Target, the probable chemoreceptor glutamine deamidase CheD from Planctomycetota: MSEMHHIGIAGMLVVKSPDRVRTTLGSCIGIALCDRVAKVGALGHVMLPSSQGCKGDKGKFADTAVDALVDDIVKNGAVRGRLTAKLAGGASMFGPTLDNGLGERNVQAVREKLAAHAIRVAADHVGGQKGRKMMLDPGNGEVVVQIIGEEPIVI

Starting design, an 89-residue minibinder: DLEEFFEEEYKILDKNKGEPAEEVYQKASNLYALYLKMDKKDKKKEIKFLSRILKALKRVIKIAKGKDKKSFKKIYKKVKKVRKKVIKQ

The site includes the target's loop residues I9, S27, M47, M93, F94, L98 and I148, strand residues T24 and K133, and helical K60 and L102. The binder faces it mainly with helix 2, flanked by helices 1 and 4. All structures and binding effects here are computed predictions, not laboratory measurements. Each candidate mutates the incumbent, the best binder so far, and is compared with it.

## Candidate 1

Problem: What does E23M, in helix 2, do?

Solution: Predicted binding is about unchanged, so the incumbent stays. E23 packs against the target's M47 and forms a salt bridge with its K60. Methionine gives up the bridge but also reaches L48 and F61, while the binder's E19 pairs with K60. These changes may balance.

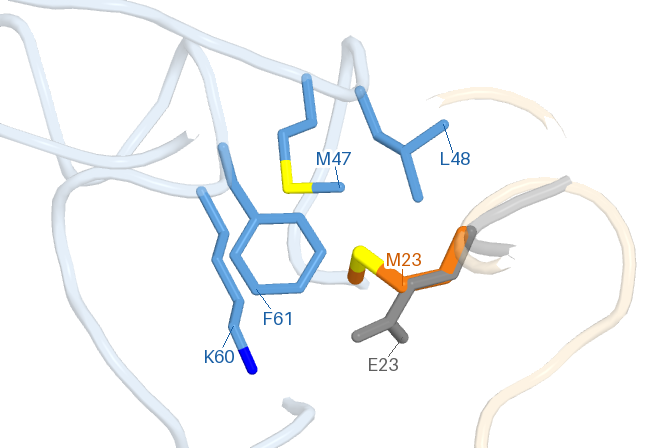
E23M near the target's M47, L48, K60 and F61, with the old side chain gray, the new one orange and target residues blue. In every panel, a dashed line is a polar contact in that particular model; the text goes by what most predictions agree on, which may be fewer bonds.

## Candidate 2

Problem: How do A33P and L34I fare in helix 2?

Solution: The calculation disfavors the pair. P33 keeps alanine's contact with the target's M93 and adds T24, which position 34 still touches. Proline may strain the helix, though neither mutation is tested alone.

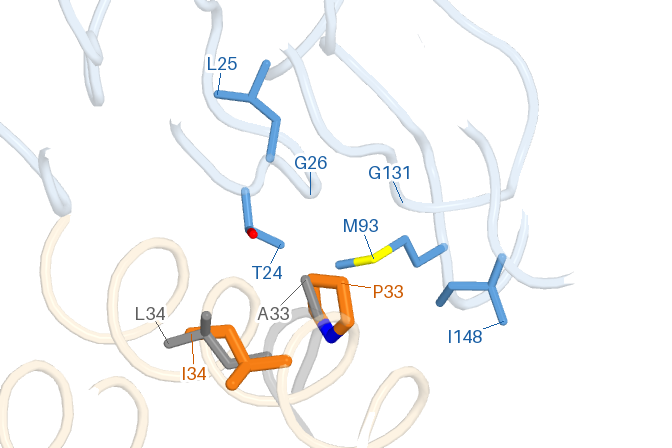
A33P and L34I near the target's T24 and M93.

## Candidate 3

Problem: What follows from K37V, in helix 2?

Solution: Predicted binding is much weaker. Valine keeps lysine's contact with the target's I148 and adds K133, while the binder's D68 loses its hydrogen bond to N100. The contacts explain little; a short, β-branched side chain may suit this helical position poorly.

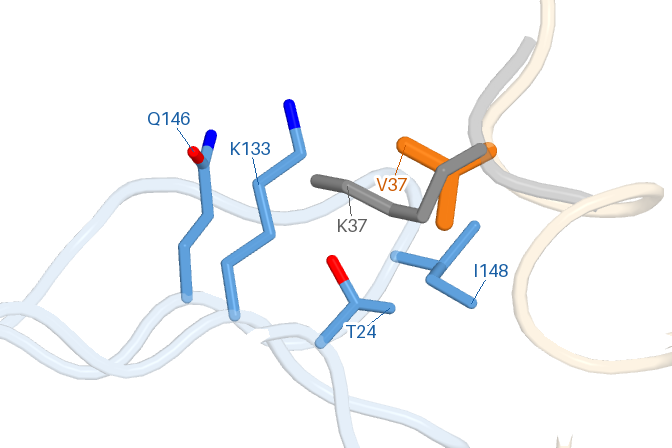
K37V near the target's K133 and I148.

## Candidate 4

Problem: What if K37E accompanies D1A, at the N-terminus?

Solution: The calculation is indifferent, and neither is kept. E37 gains a salt bridge to the target's K133 and a hydrogen bond to T24, while position 1 loses only a glancing contact. Packing lost elsewhere, against the target's M93 and L98, may offset the gains.

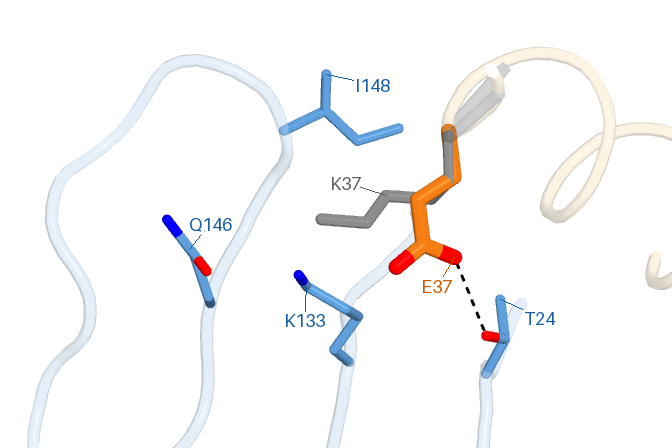
K37E near the target's T24, K133 and I148.

## Candidate 5

Problem: How does Q26L, in helix 2, compare?

Solution: It is expected to hurt badly. Q26 hydrogen-bonds to the target's S27 and the backbone of M47. Leucine still packs against M47 and L102 but can make neither bond, which probably accounts for the drop.

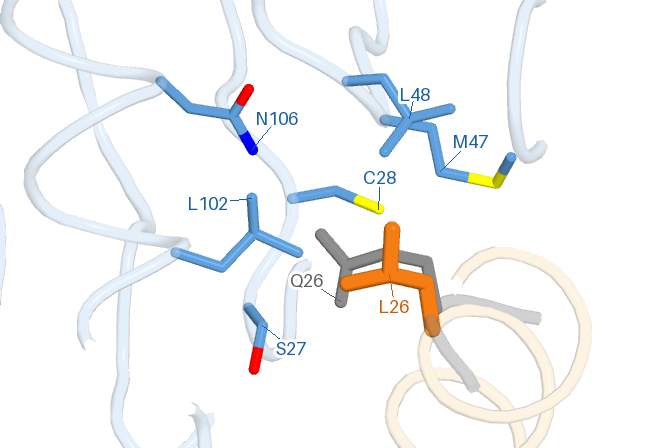
Q26L near the target's S27, M47 and L102.

## Candidate 6

Problem: What does K37L do?

Solution: Predicted binding holds level, and the incumbent remains. Leucine adds the target's R132 and K133 to the I148 contact. The binder's D68 again loses its bond to N100, so that loss alone is unlikely to explain the valine result.

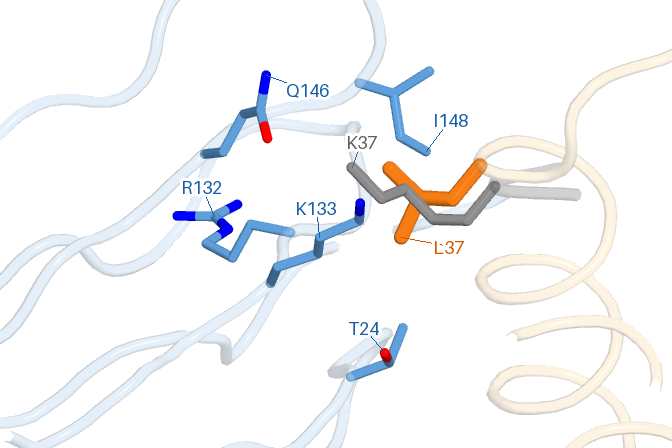
K37L near the target's R132, K133 and I148.

## Candidate 7

Problem: How do K27L and A33F fare in helix 2?

Solution: Predicted binding is weaker. L27 adds the target's I9 to its M47 contact, and F33 spreads beyond M93 to T24, G131, R132 and I148, but the binder's L34 loses T24. The ring may crowd the interface, though the two effects cannot be separated.

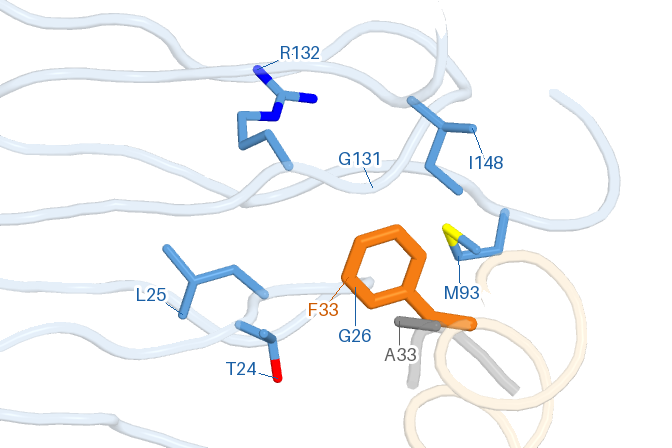
A33F near the target's T24, M93, R132 and I148.

## Candidate 8

Problem: What follows from S29N with K37F, both in helix 2?

Solution: The calculation favors the pair, which becomes the incumbent. N29 keeps serine's hydrogen bond to the target's S27 and adds one to its backbone. Where lysine touches only I148, F37 also lies against T24, G131, R132, K133 and I147. A flat ring plausibly suits this patch of backbone and side-chain carbons, but either mutation could supply the gain.

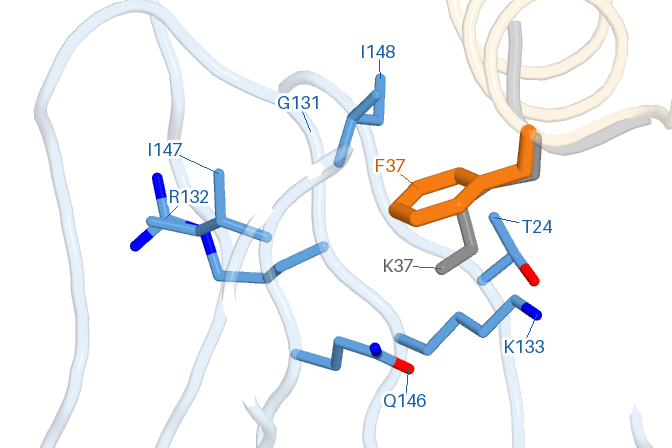
K37F near the target's T24, G131, R132, K133, I147 and I148.

## Candidate 9

Problem: What if Q26F accompanies K74Q, in helix 4?

Solution: Predicted binding is far weaker. Position 74 touches the target's L98 either way, whereas F26 packs against S27 and M47 without glutamine's hydrogen bonds. The parallel with Q26L makes position 26 the likelier cause.

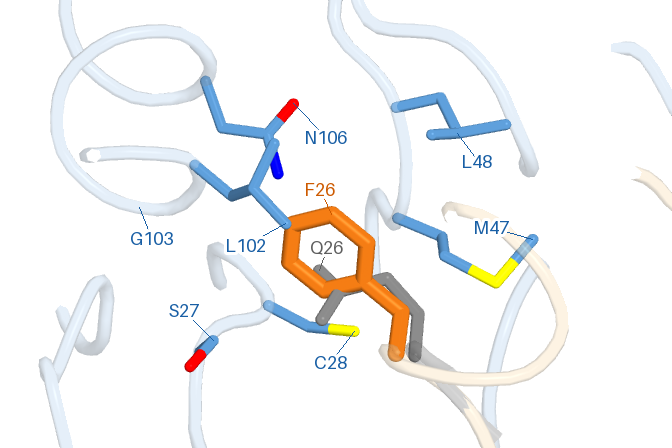
Q26F near the target's S27, M47 and L102.

## Candidate 10

Problem: How does F5M, in helix 1, compare?

Solution: It is expected neither to help nor to hurt, and is not kept. Both side chains pack against the target's H6, suggesting that this contact needs no aromatic ring.

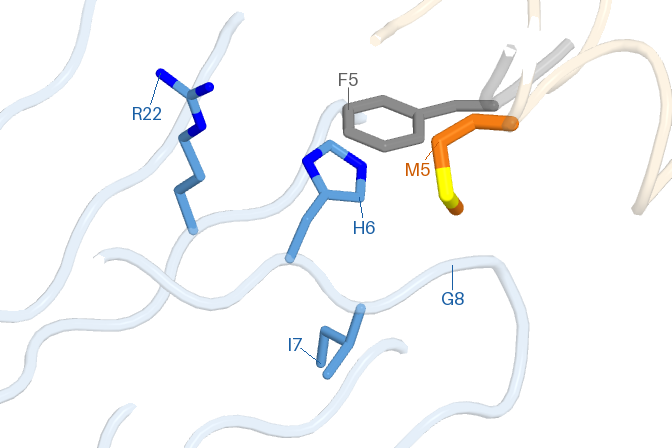
F5M near the target's H6.

## Candidate 11

Problem: What do Y25W and F37W do in helix 2?

Solution: Together they are expected to hurt. W25 trades the target's L102 for F94. W37 gains Q146 but loses T24, G131 and R132, so the larger ring may fit less well, although its effect is not isolated.

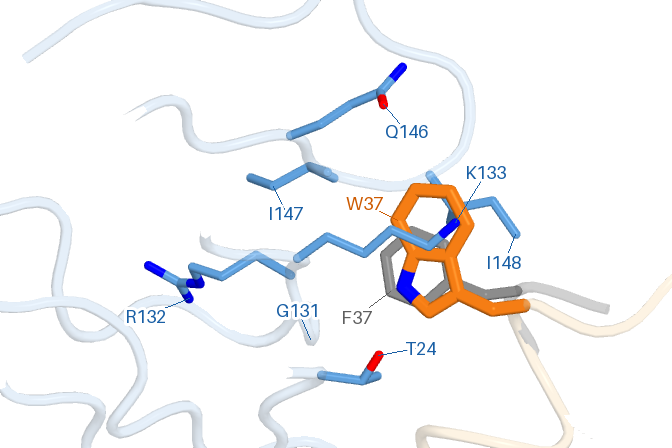
F37W near the target's T24, R132, Q146 and I148.

## Candidate 12

Problem: How do Y25N and L34H fare in helix 2?

Solution: The calculation strongly disfavors them. Tyrosine rests against the target's D99 and L102, whereas asparagine only grazes L98. H34 retains the target's T24, but the binder's N29 loses its hydrogen bonds to S27. Lost packing and lost bonds may both contribute.

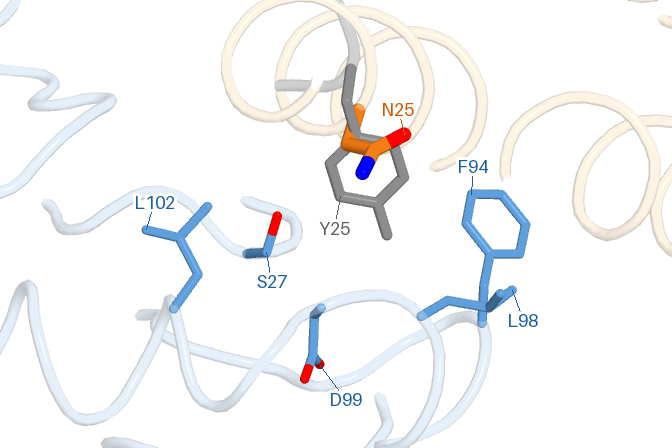
Y25N near the target's L98, D99 and L102.

## Candidate 13

Problem: What follows from E23D with Q26M?

Solution: Predicted binding is weaker. The shorter D23 keeps the salt bridge to the target's K60 but loses packing against it and L48. M26 occupies glutamine's place without its hydrogen bonds, consistent with the other losses at this position.

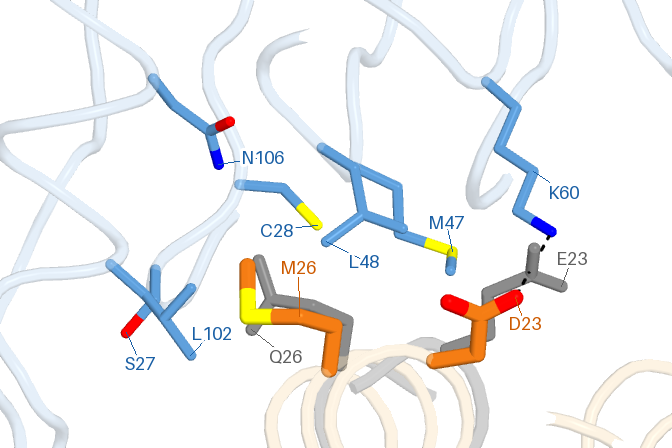
Q26M and E23D near the target's S27, M47, L48 and K60.

## Candidate 14

Problem: What does I75T, in helix 4, do?

Solution: It is disfavored by the calculation. Isoleucine touches the target's F94 and L98, while the smaller, polar threonine reaches only F94. A new hydrogen bond from the binder's K78 to the F94 backbone apparently cannot replace that hydrophobic packing.

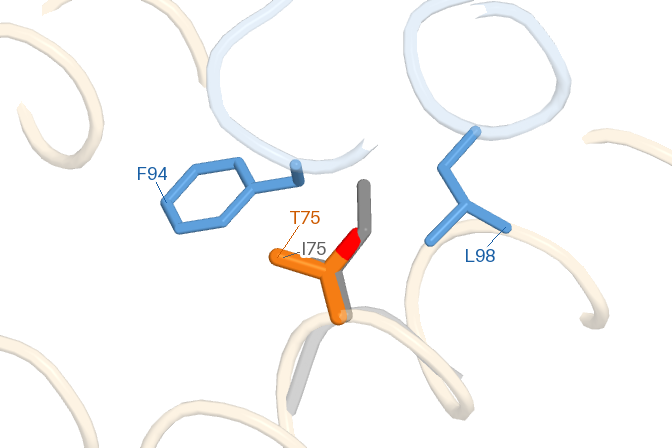
I75T near the target's F94 and L98.

## Candidate 15

Problem: What if K27Q accompanies E19I, in a loop?

Solution: Predicted binding stays much the same, and neither is adopted. I19 gives up a marginal contact with the target's K60, and Q27 merely brushes M47, where lysine packs. Those contacts seem to matter little here.

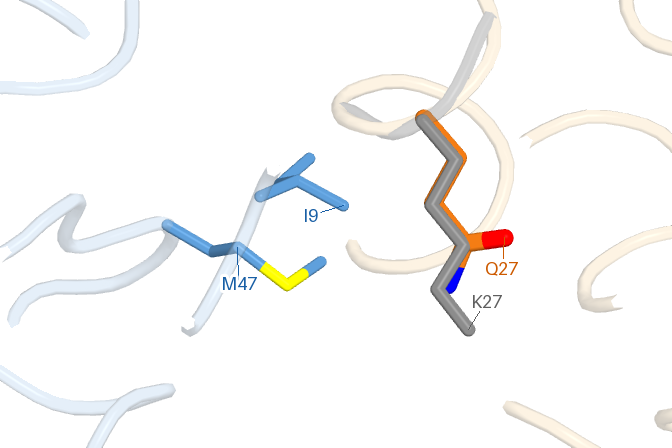
K27Q near the target's I9 and M47.

## Candidate 16

Problem: How does L36V, in helix 2, compare?

Solution: The calculation shows no clear preference, so L36 stays. Valine still reaches the target's I148, suggesting that a smaller hydrophobic side chain suffices.

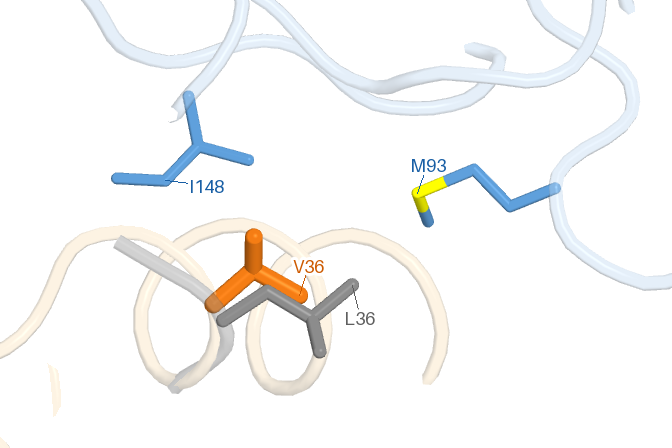
L36V near the target's M93 and I148.

## Candidate 17

Problem: What does E23M do alongside N29 and F37?

Solution: Predicted binding is stronger, and this becomes the incumbent. Methionine keeps glutamate's packing against the target's M47, L48 and K60 and adds F61, while the binder's E19 takes over the K60 salt bridge. Candidate 1 makes nearly the same exchange without benefit, so the gain may depend on the background; the contacts do not show why.

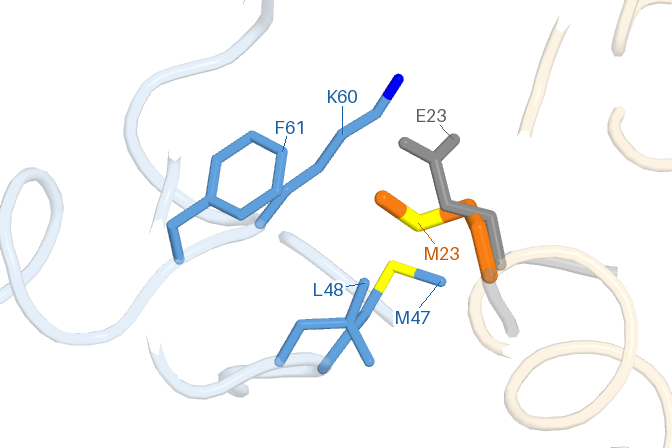
E23M near the target's M47, L48, K60 and F61.

## What the target wants

The best design carries E23M, S29N and K37F: DLEEFFEEEYKILDKNKGEPAEMVYQKANNLYALYLFMDKKDKKKEIKFLSRILKALKRVIKIAKGKDKKSFKKIYKKVKKVRKKVIKQ

Its predicted binding is much stronger than the starting design's, and its interface is modelled with confidence.

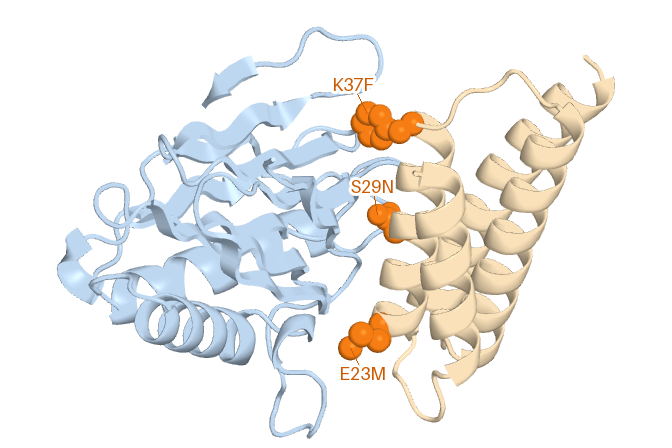
The final complex, with the target pale blue, the binder pale orange and side chains that differ from the start as orange spheres.

The predictions favor a polar center with hydrophobic packing around it. At the center, the binder's Q26 hydrogen-bonds to the target's S27 and M47 backbone, and N29 also bonds to S27. Around them, the calculation favors phenylalanine at 37 against the target's T24, K133 and I148, though its gain comes jointly with N29. It also favors isoleucine at 75 against F94 and L98 and, in the final background, methionine at 23 against M47, L48 and F61, with the binder's E19 available for K60. Binder positions 5 and 36 tolerate the other hydrophobic side chains tried.

The predictions argue against nonpolar replacements for Q26, valine at 37 and threonine at 75. Proline or phenylalanine at 33, tryptophan at 37 and replacements for Y25 also merit caution, though each is tested only alongside another mutation.